Researcher: The target is a bacterial nucleotidyltransferase domain-containing protein.

Target sequence: MAVSIAHYPVEELKKVISGIISKRLDIKRYRLFFFGSRGAAQGSYRSDIDIGIEGDNGIPYEVMYEIREDLENLPILYKLEIVDFKKVSPDFKKVALQNIEDIS

Starting nanobody, numbered sequentially along the chain: QVQLVESGGGVVQAGGSLRLSCAASGSLSDVNFLAWYRQAPGNVRRLVAAINIPYGYANYEDSVRGRFTISRDNAENTVSLQMNSLKPEDTAIYYCNVYKFSFGNGDIYTSWGQGTQVTVSS

The two are predicted to dock like this:
Amino acid sequence: MAVSIAHYPVEELKKVISGIISKRLDIKRYRLFFFGSRGAAQGSYRSDIDIGIEGDNGIPYEVMYEIREDLENLPILYKLEIVDFKKVSPDFKKVALQNIEDIS
Amino acid sequence: QVQLVESGGGVVQAGGSLRLSCAASGSLSDVNFLAWYRQAPGNVRRLVAAINIPYGYANYEDSVRGRFTISRDNAENTVSLQMNSLKPEDTAIYYCNVYKFSFGNGDIYTSWGQGTQVTVSS
């Protein structure tokens, strides 16, 4: 299953996202993935892109804020949403993990 | 550090055309994105068009798709925005932007031009 992002090479997007996150976190200790409609290969032009991140522990709010700001500064026309999967409900996690595409 | 200088702004009637140009002081071959943003009075600066490097894919905000074209001239170290079928709502200060992420050390580099005014009369 592959994420469909119109007019942008998805493998290059994965590299940029990984790079931004690795500036703030030891990325080897986390799983990064697309999920939601993009993860199910059902994304539309201009839909938000949902990024999941999960490690052993939740990410401090200030670190997530800095990651979100770095992602918002990318000159791309999709809104990148990042979600810490250590801080979501079990029901949300169960549904979200049915259709994912690994970034890292 | 790359310095950017925009030109080509002006006053034009609705339906007219303008071509914005952005000259760079250094090479544009190693950046990740070249972009044009615009800022209308009282609003935040918003992305209008971007082109990724080295692949050359262009993306456009919905309100300008089909009317605006972003392009890059490698030989002249410039990025341009051809704006056709201009509307009063296109009135804004237009900014050129470069964005580079260094995968080796994680540094983010971005640079902005001074802006060029585009005014579209109805």

Modeller: All structures and binding outcomes here are computed predictions, with no measurements behind them.

Researcher: The first step is F101N, in the binder's CDR3. F101 lies against target G19 and I20. What happens?

Modeller: Predicted binding is essentially unchanged, so the starting design remains the baseline. N101 still touches G19 and hydrogen-bonds to the target's V16 backbone, which may offset losing the ring.

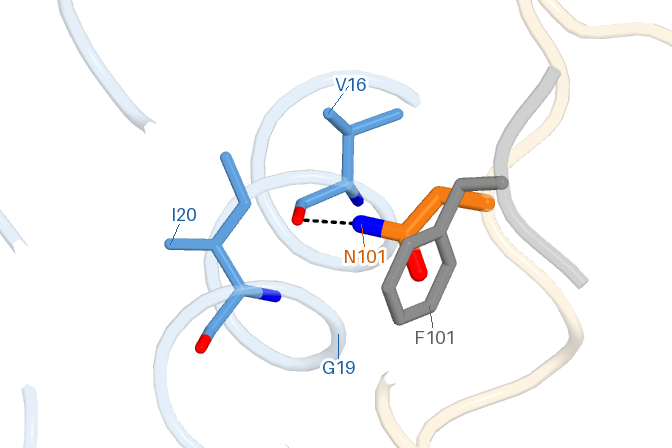
F101N beside target V16, G19 and I20, with the old side chain gray, the new orange and the target blue. Here and below, any dashes link polar atoms that lie close in one sampled model; the text follows the consensus of the predictions, so the two can differ.

Researcher: And Y99A? This CDR3 tyrosine rests on target L74 and P75.

Modeller: Predicted binding is reduced, and no reliable complex emerges. Alanine is probably too small to cover that hydrophobic patch.

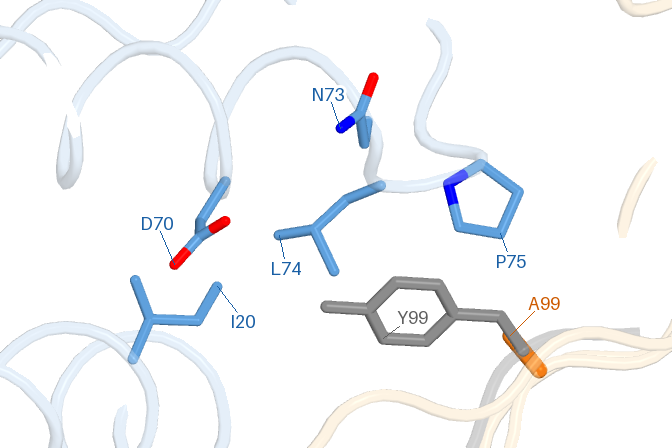
Y99A near target L74 and P75.

Researcher: What about F33A+Y55A? F33 in CDR1 contacts target Y8, P75 and I76; Y55 in CDR2 contacts target P9 and E12.

Modeller: Computed binding goes down, and the binder's placement becomes uncertain. Lost aromatic surface is a likely cause, though neither replacement is isolated.

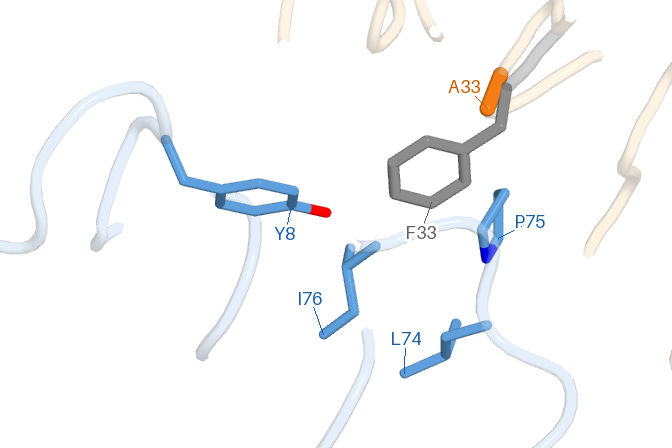
F33A beside target Y8, P75 and I76.

Researcher: Y99R+F101L changes the rings on target L74/P75 and G19/I20, respectively.

Modeller: It scores below the baseline, without a dependable binding mode. Arginine's charge may suit the nonpolar patch poorly, but leucine could contribute too.

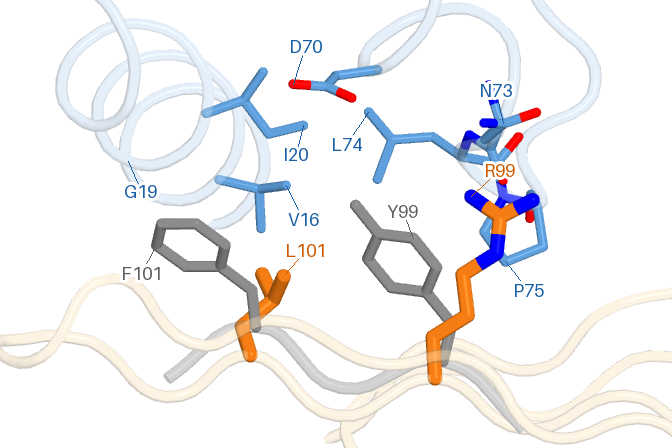
Y99R+F101L overlaid on the earlier pose, near target G19, I20, L74 and P75.

Researcher: How about Y57N+Y99W? Y57 in CDR2 meets target H7 and P9, while Y99 covers target L74 and P75.

Modeller: Predicted binding is weaker. With no trustworthy structure, shrinking one side chain cannot be separated from enlarging the other.

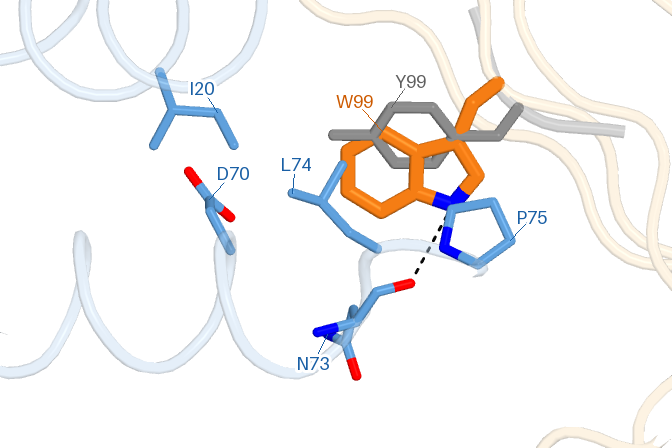
Y99W near target I20, L74 and P75.

Researcher: N52G removes a CDR2 side chain that touches target Y8.

Modeller: Computed binding stays about level, and the baseline stands. Glycine only grazes Y8, suggesting that asparagine contributes little.

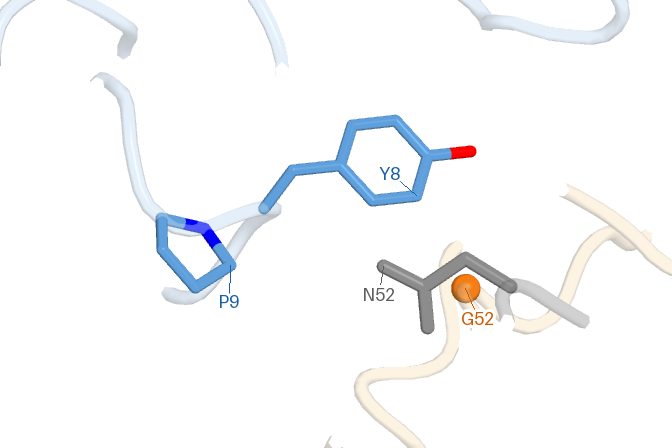
N52G beside target Y8 and P9.

Researcher: And F33G, at the ring contacting target Y8, P75 and I76?

Modeller: That is computed to be unfavorable, and the complex is poorly defined. The ring probably supplies hydrophobic packing that glycine cannot.

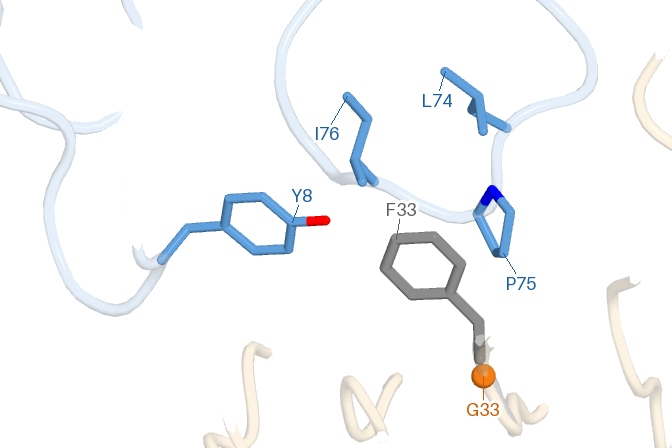
F33G overlaid on the earlier pose, near target Y8, P75 and I76.

Researcher: What does G106L do? This CDR3 glycine only brushes target K23.

Modeller: Predicted binding is improved, and G106L joins the baseline. Leucine contacts target S22, and binder D107 gains a salt bridge to target K23. The replacement may both add surface and position its neighbour.

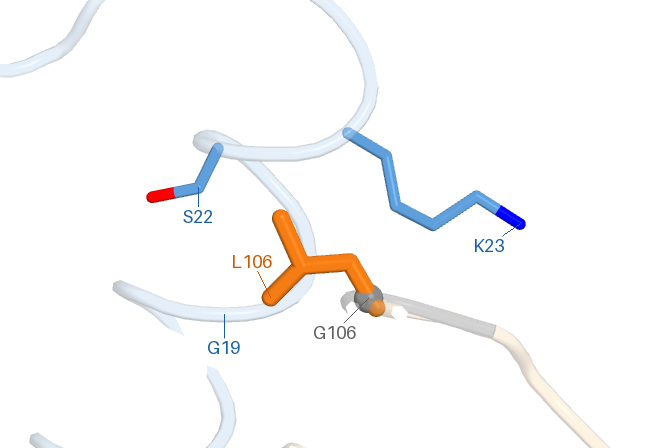
G106L beside target S22 and K23.

Researcher: Y99K puts lysine where the ring meets target L74 and P75.

Modeller: Computed binding falls sharply, leaving no credible arrangement. A flexible, charged chain probably substitutes poorly for a broad ring on this nonpolar surface.

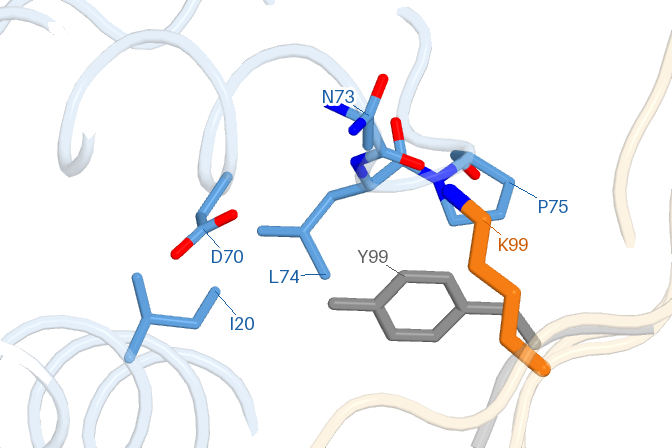
Y99K overlaid on the earlier pose, near target L74 and P75.

Researcher: And F33Y+Y99A? Both original rings touch target P75; F33 also meets target Y8 and I76, and Y99 meets target L74.

Modeller: The pair scores far below the baseline and cannot be placed reliably. Y99A is already unfavorable alone, so this says little about F33Y.

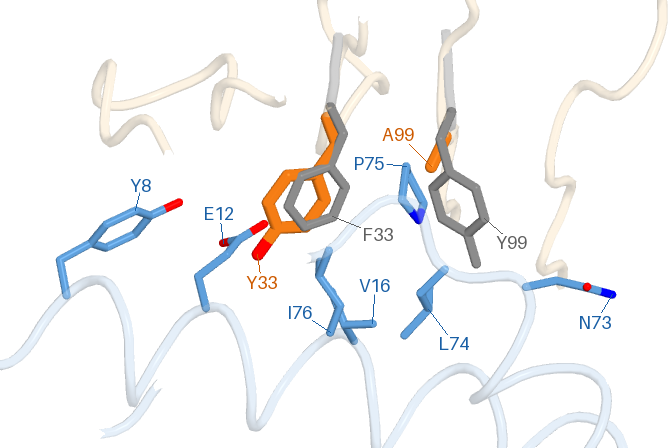
F33Y+Y99A around target Y8, L74, P75 and I76.

Researcher: What about Y99W alone, again at target L74 and P75?

Modeller: Predicted binding is much stronger, making this the baseline. Tryptophan keeps both contacts and reaches target V16 and I20, apparently bridging hydrophobic surfaces on a loop and a helix. Binder N32 and F33 also gain contact with V16, although binder D62 loses its salt bridge to target R46. This casts suspicion on Y57N in the earlier pair, though that design also lacks G106L.

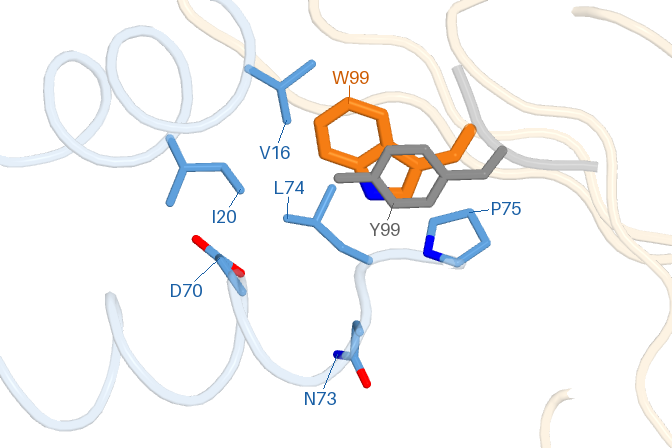
Y99W among target V16, I20, L74 and P75.

Researcher: Next is Y55D+L106Y. Y55 lies on target P9 and E12; L106 now only skims target S22 and K23.

Modeller: Predicted binding is greatly reduced, with no convincing complex. Aspartate may be repelled by E12, or tyrosine may crowd position 106.

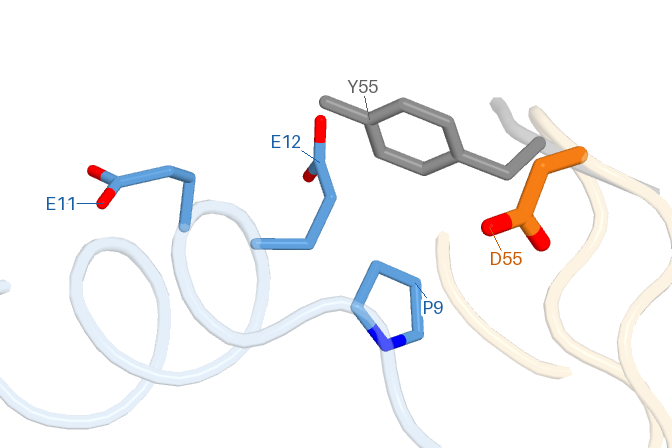
Y55D beside target P9, E11 and E12.

Researcher: And P54R+Y57R in CDR2? P54 grazes target E12. Y57 contacts target H7, Y8 and P9, and hydrogen-bonds to H7's backbone.

Modeller: Computed binding drops steeply, and the binding mode is unresolved. Losing the ring could matter, as could placing two positive charges close together.

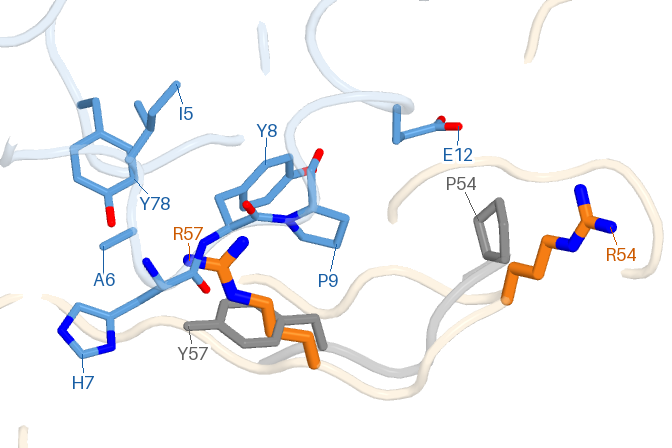
P54R+Y57R overlaid on the earlier pose, near target H7, Y8, P9 and E12.

Researcher: What about F101L+F103Y? Both CDR3 rings touch target G19, and F103 also meets target K15.

Modeller: It scores below the baseline. L101 retains G19, while Y103 keeps only K15. Binder N32 and F33 lose target V16, hinting at a shifted fit that either replacement could cause.

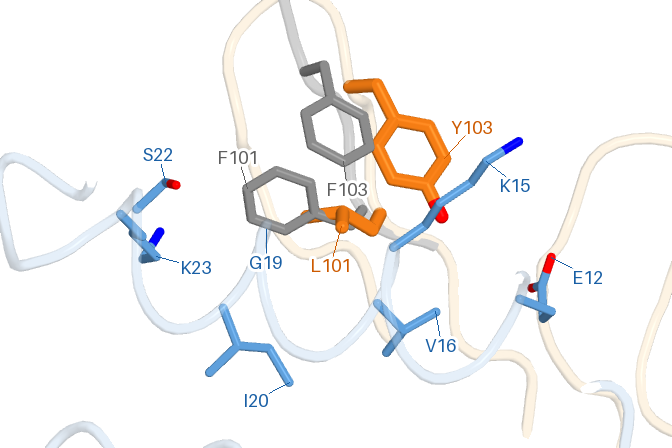
F101L+F103Y along target K15, V16 and G19.

Researcher: F33I replaces a ring now contacting target Y8, V16, P75 and I76.

Modeller: Predicted binding is far weaker, and no well-defined complex remains. Hydrophobicity alone seems insufficient; branched isoleucine probably cannot match the flat ring's reach.

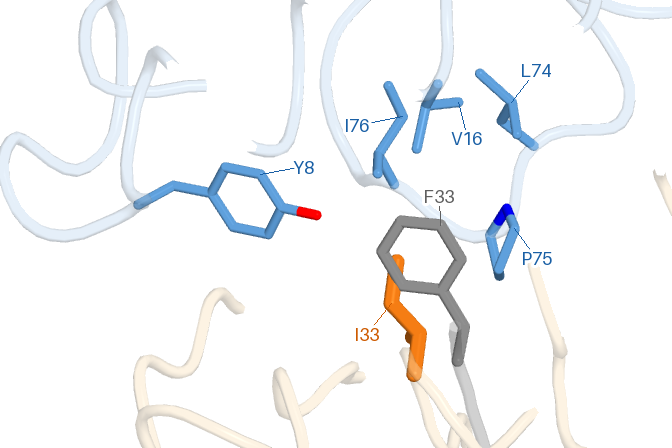
F33I among target Y8, V16, P75 and I76.

Researcher: And F101L+L106V? F101 sits on target G19, with L106 at the fringe of target S22 and K23.

Modeller: Computed binding goes down. L101 retains G19 and V106 contacts both S22 and K23, but binder F33, N59 and F103 lose target V16, L77 and G19, respectively. F101L recurs in unfavorable pairs, yet never appears alone.

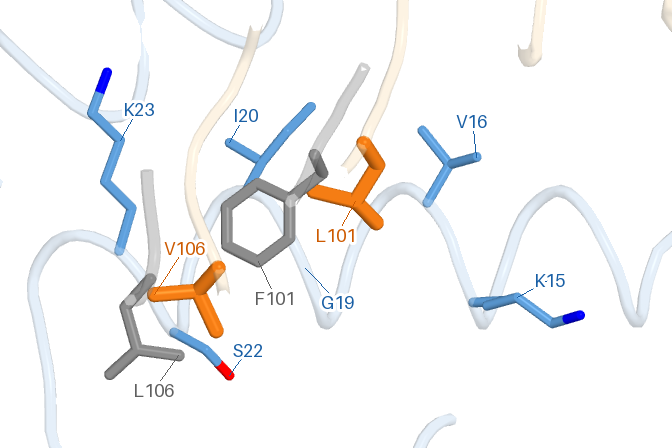
F101L+L106V near target G19, S22 and K23.

Researcher: L106I moves the branch point of the side chain skimming target S22 and K23. Does that matter?

Modeller: It scores far below the baseline, and its placement is unreliable. Leucine's light contacts do not explain so large an effect; branching nearer the backbone might alter the loop's shape.

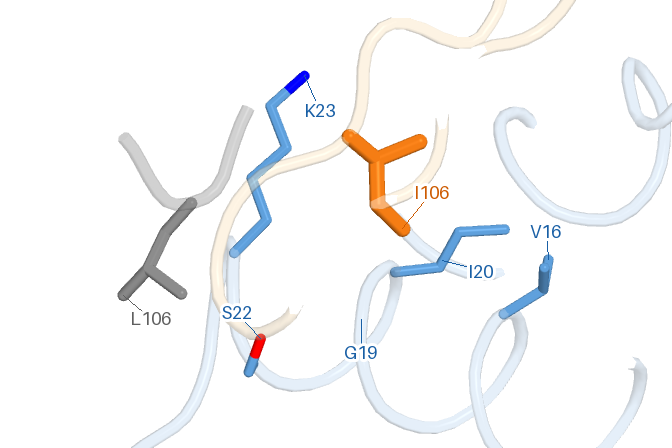
L106I overlaid on the earlier pose, near target S22 and K23.

Researcher: What about N52M+P54A? Both residues lightly touch target E12, and N52 also grazes target Y8.

Modeller: Computed binding goes up, and both replacements enter the baseline. M52 settles against target Y8, P9 and E12, while A54 stays marginal and binder F33 loses Y8. Methionine's longer, nonpolar chain plausibly fills space, but its effect is not separated from alanine's.

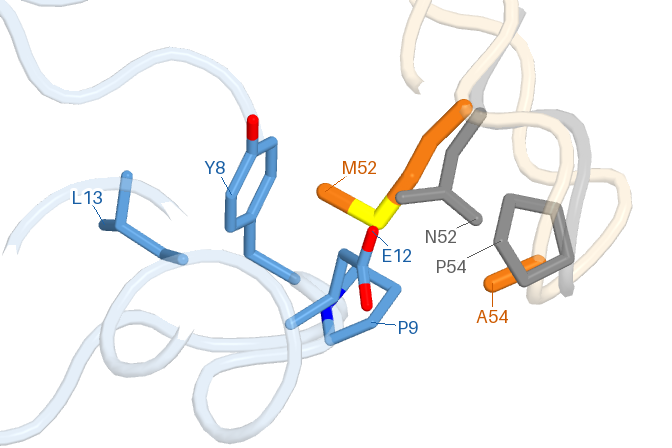
N52M+P54A beside target Y8, P9 and E12.

Researcher: And Y57F? The tyrosine covers target H7, Y8 and P9 and hydrogen-bonds to H7's backbone.

Modeller: Predicted binding is about the same, so the baseline keeps tyrosine. Phenylalanine loses the hydrogen bond but preserves the packing, suggesting that the ring matters more than the hydroxyl.

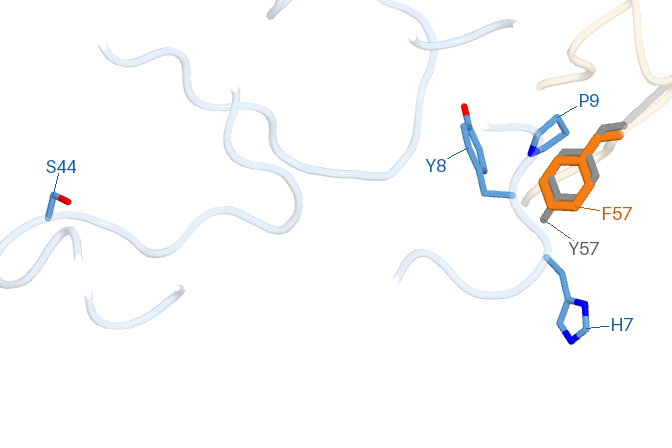
Y57F beside target H7, Y8 and P9.

Researcher: Which design is best overall?

Modeller: The one carrying N52M+P54A+Y99W+G106L. Its predicted binding is far stronger than the starting design's, and its interface is modelled with confidence.

Final sequence: QVQLVESGGGVVQAGGSLRLSCAASGSLSDVNFLAWYRQAPGNVRRLVAAIMIAYGYANYEDSVRGRFTISRDNAENTVSLQMNSLKPEDTAIYYCNVWKFSFGNLDIYTSWGQGTQVTVSS

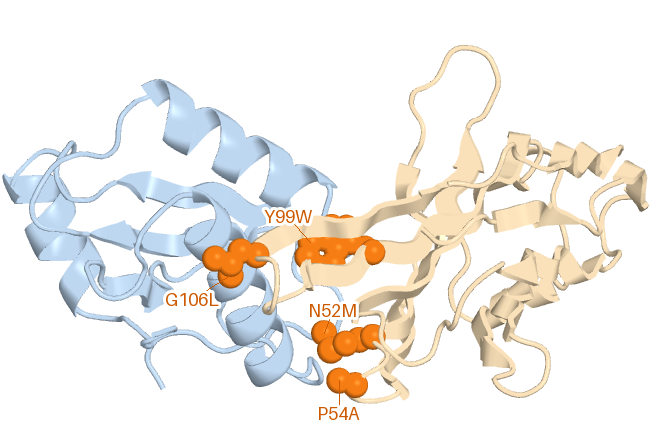
The final complex, with the target pale blue, the binder pale orange and side chains differing from the start as orange spheres.

Researcher: What does this target want from a binder?

Modeller: The predictions favor broad hydrophobic coverage of target V16, I20 and the L74–L77 loop. Tryptophan at binder position 99 gives the clearest gain, alongside phenylalanine at 33. Binder framework residues Y37, L47 and A50 also meet target P75, though their importance is untested.

Along target H7–P9 and E12, the favored binder has aromatic rings at 55 and 57, with methionine at 52 paired with alanine at 54. The hydroxyl at 57 appears dispensable. Along the target's K15–K23 helix, it keeps phenylalanines at 101 and 103 and leucine at 106, although asparagine at 101 is tolerated in the starting design.

The predictions argue against alanine or lysine at binder position 99, glycine or isoleucine at 33, and isoleucine at 106. Charges at 54, 55 or 57 and leucine at 101 also look unfavorable, but that evidence comes only from paired replacements.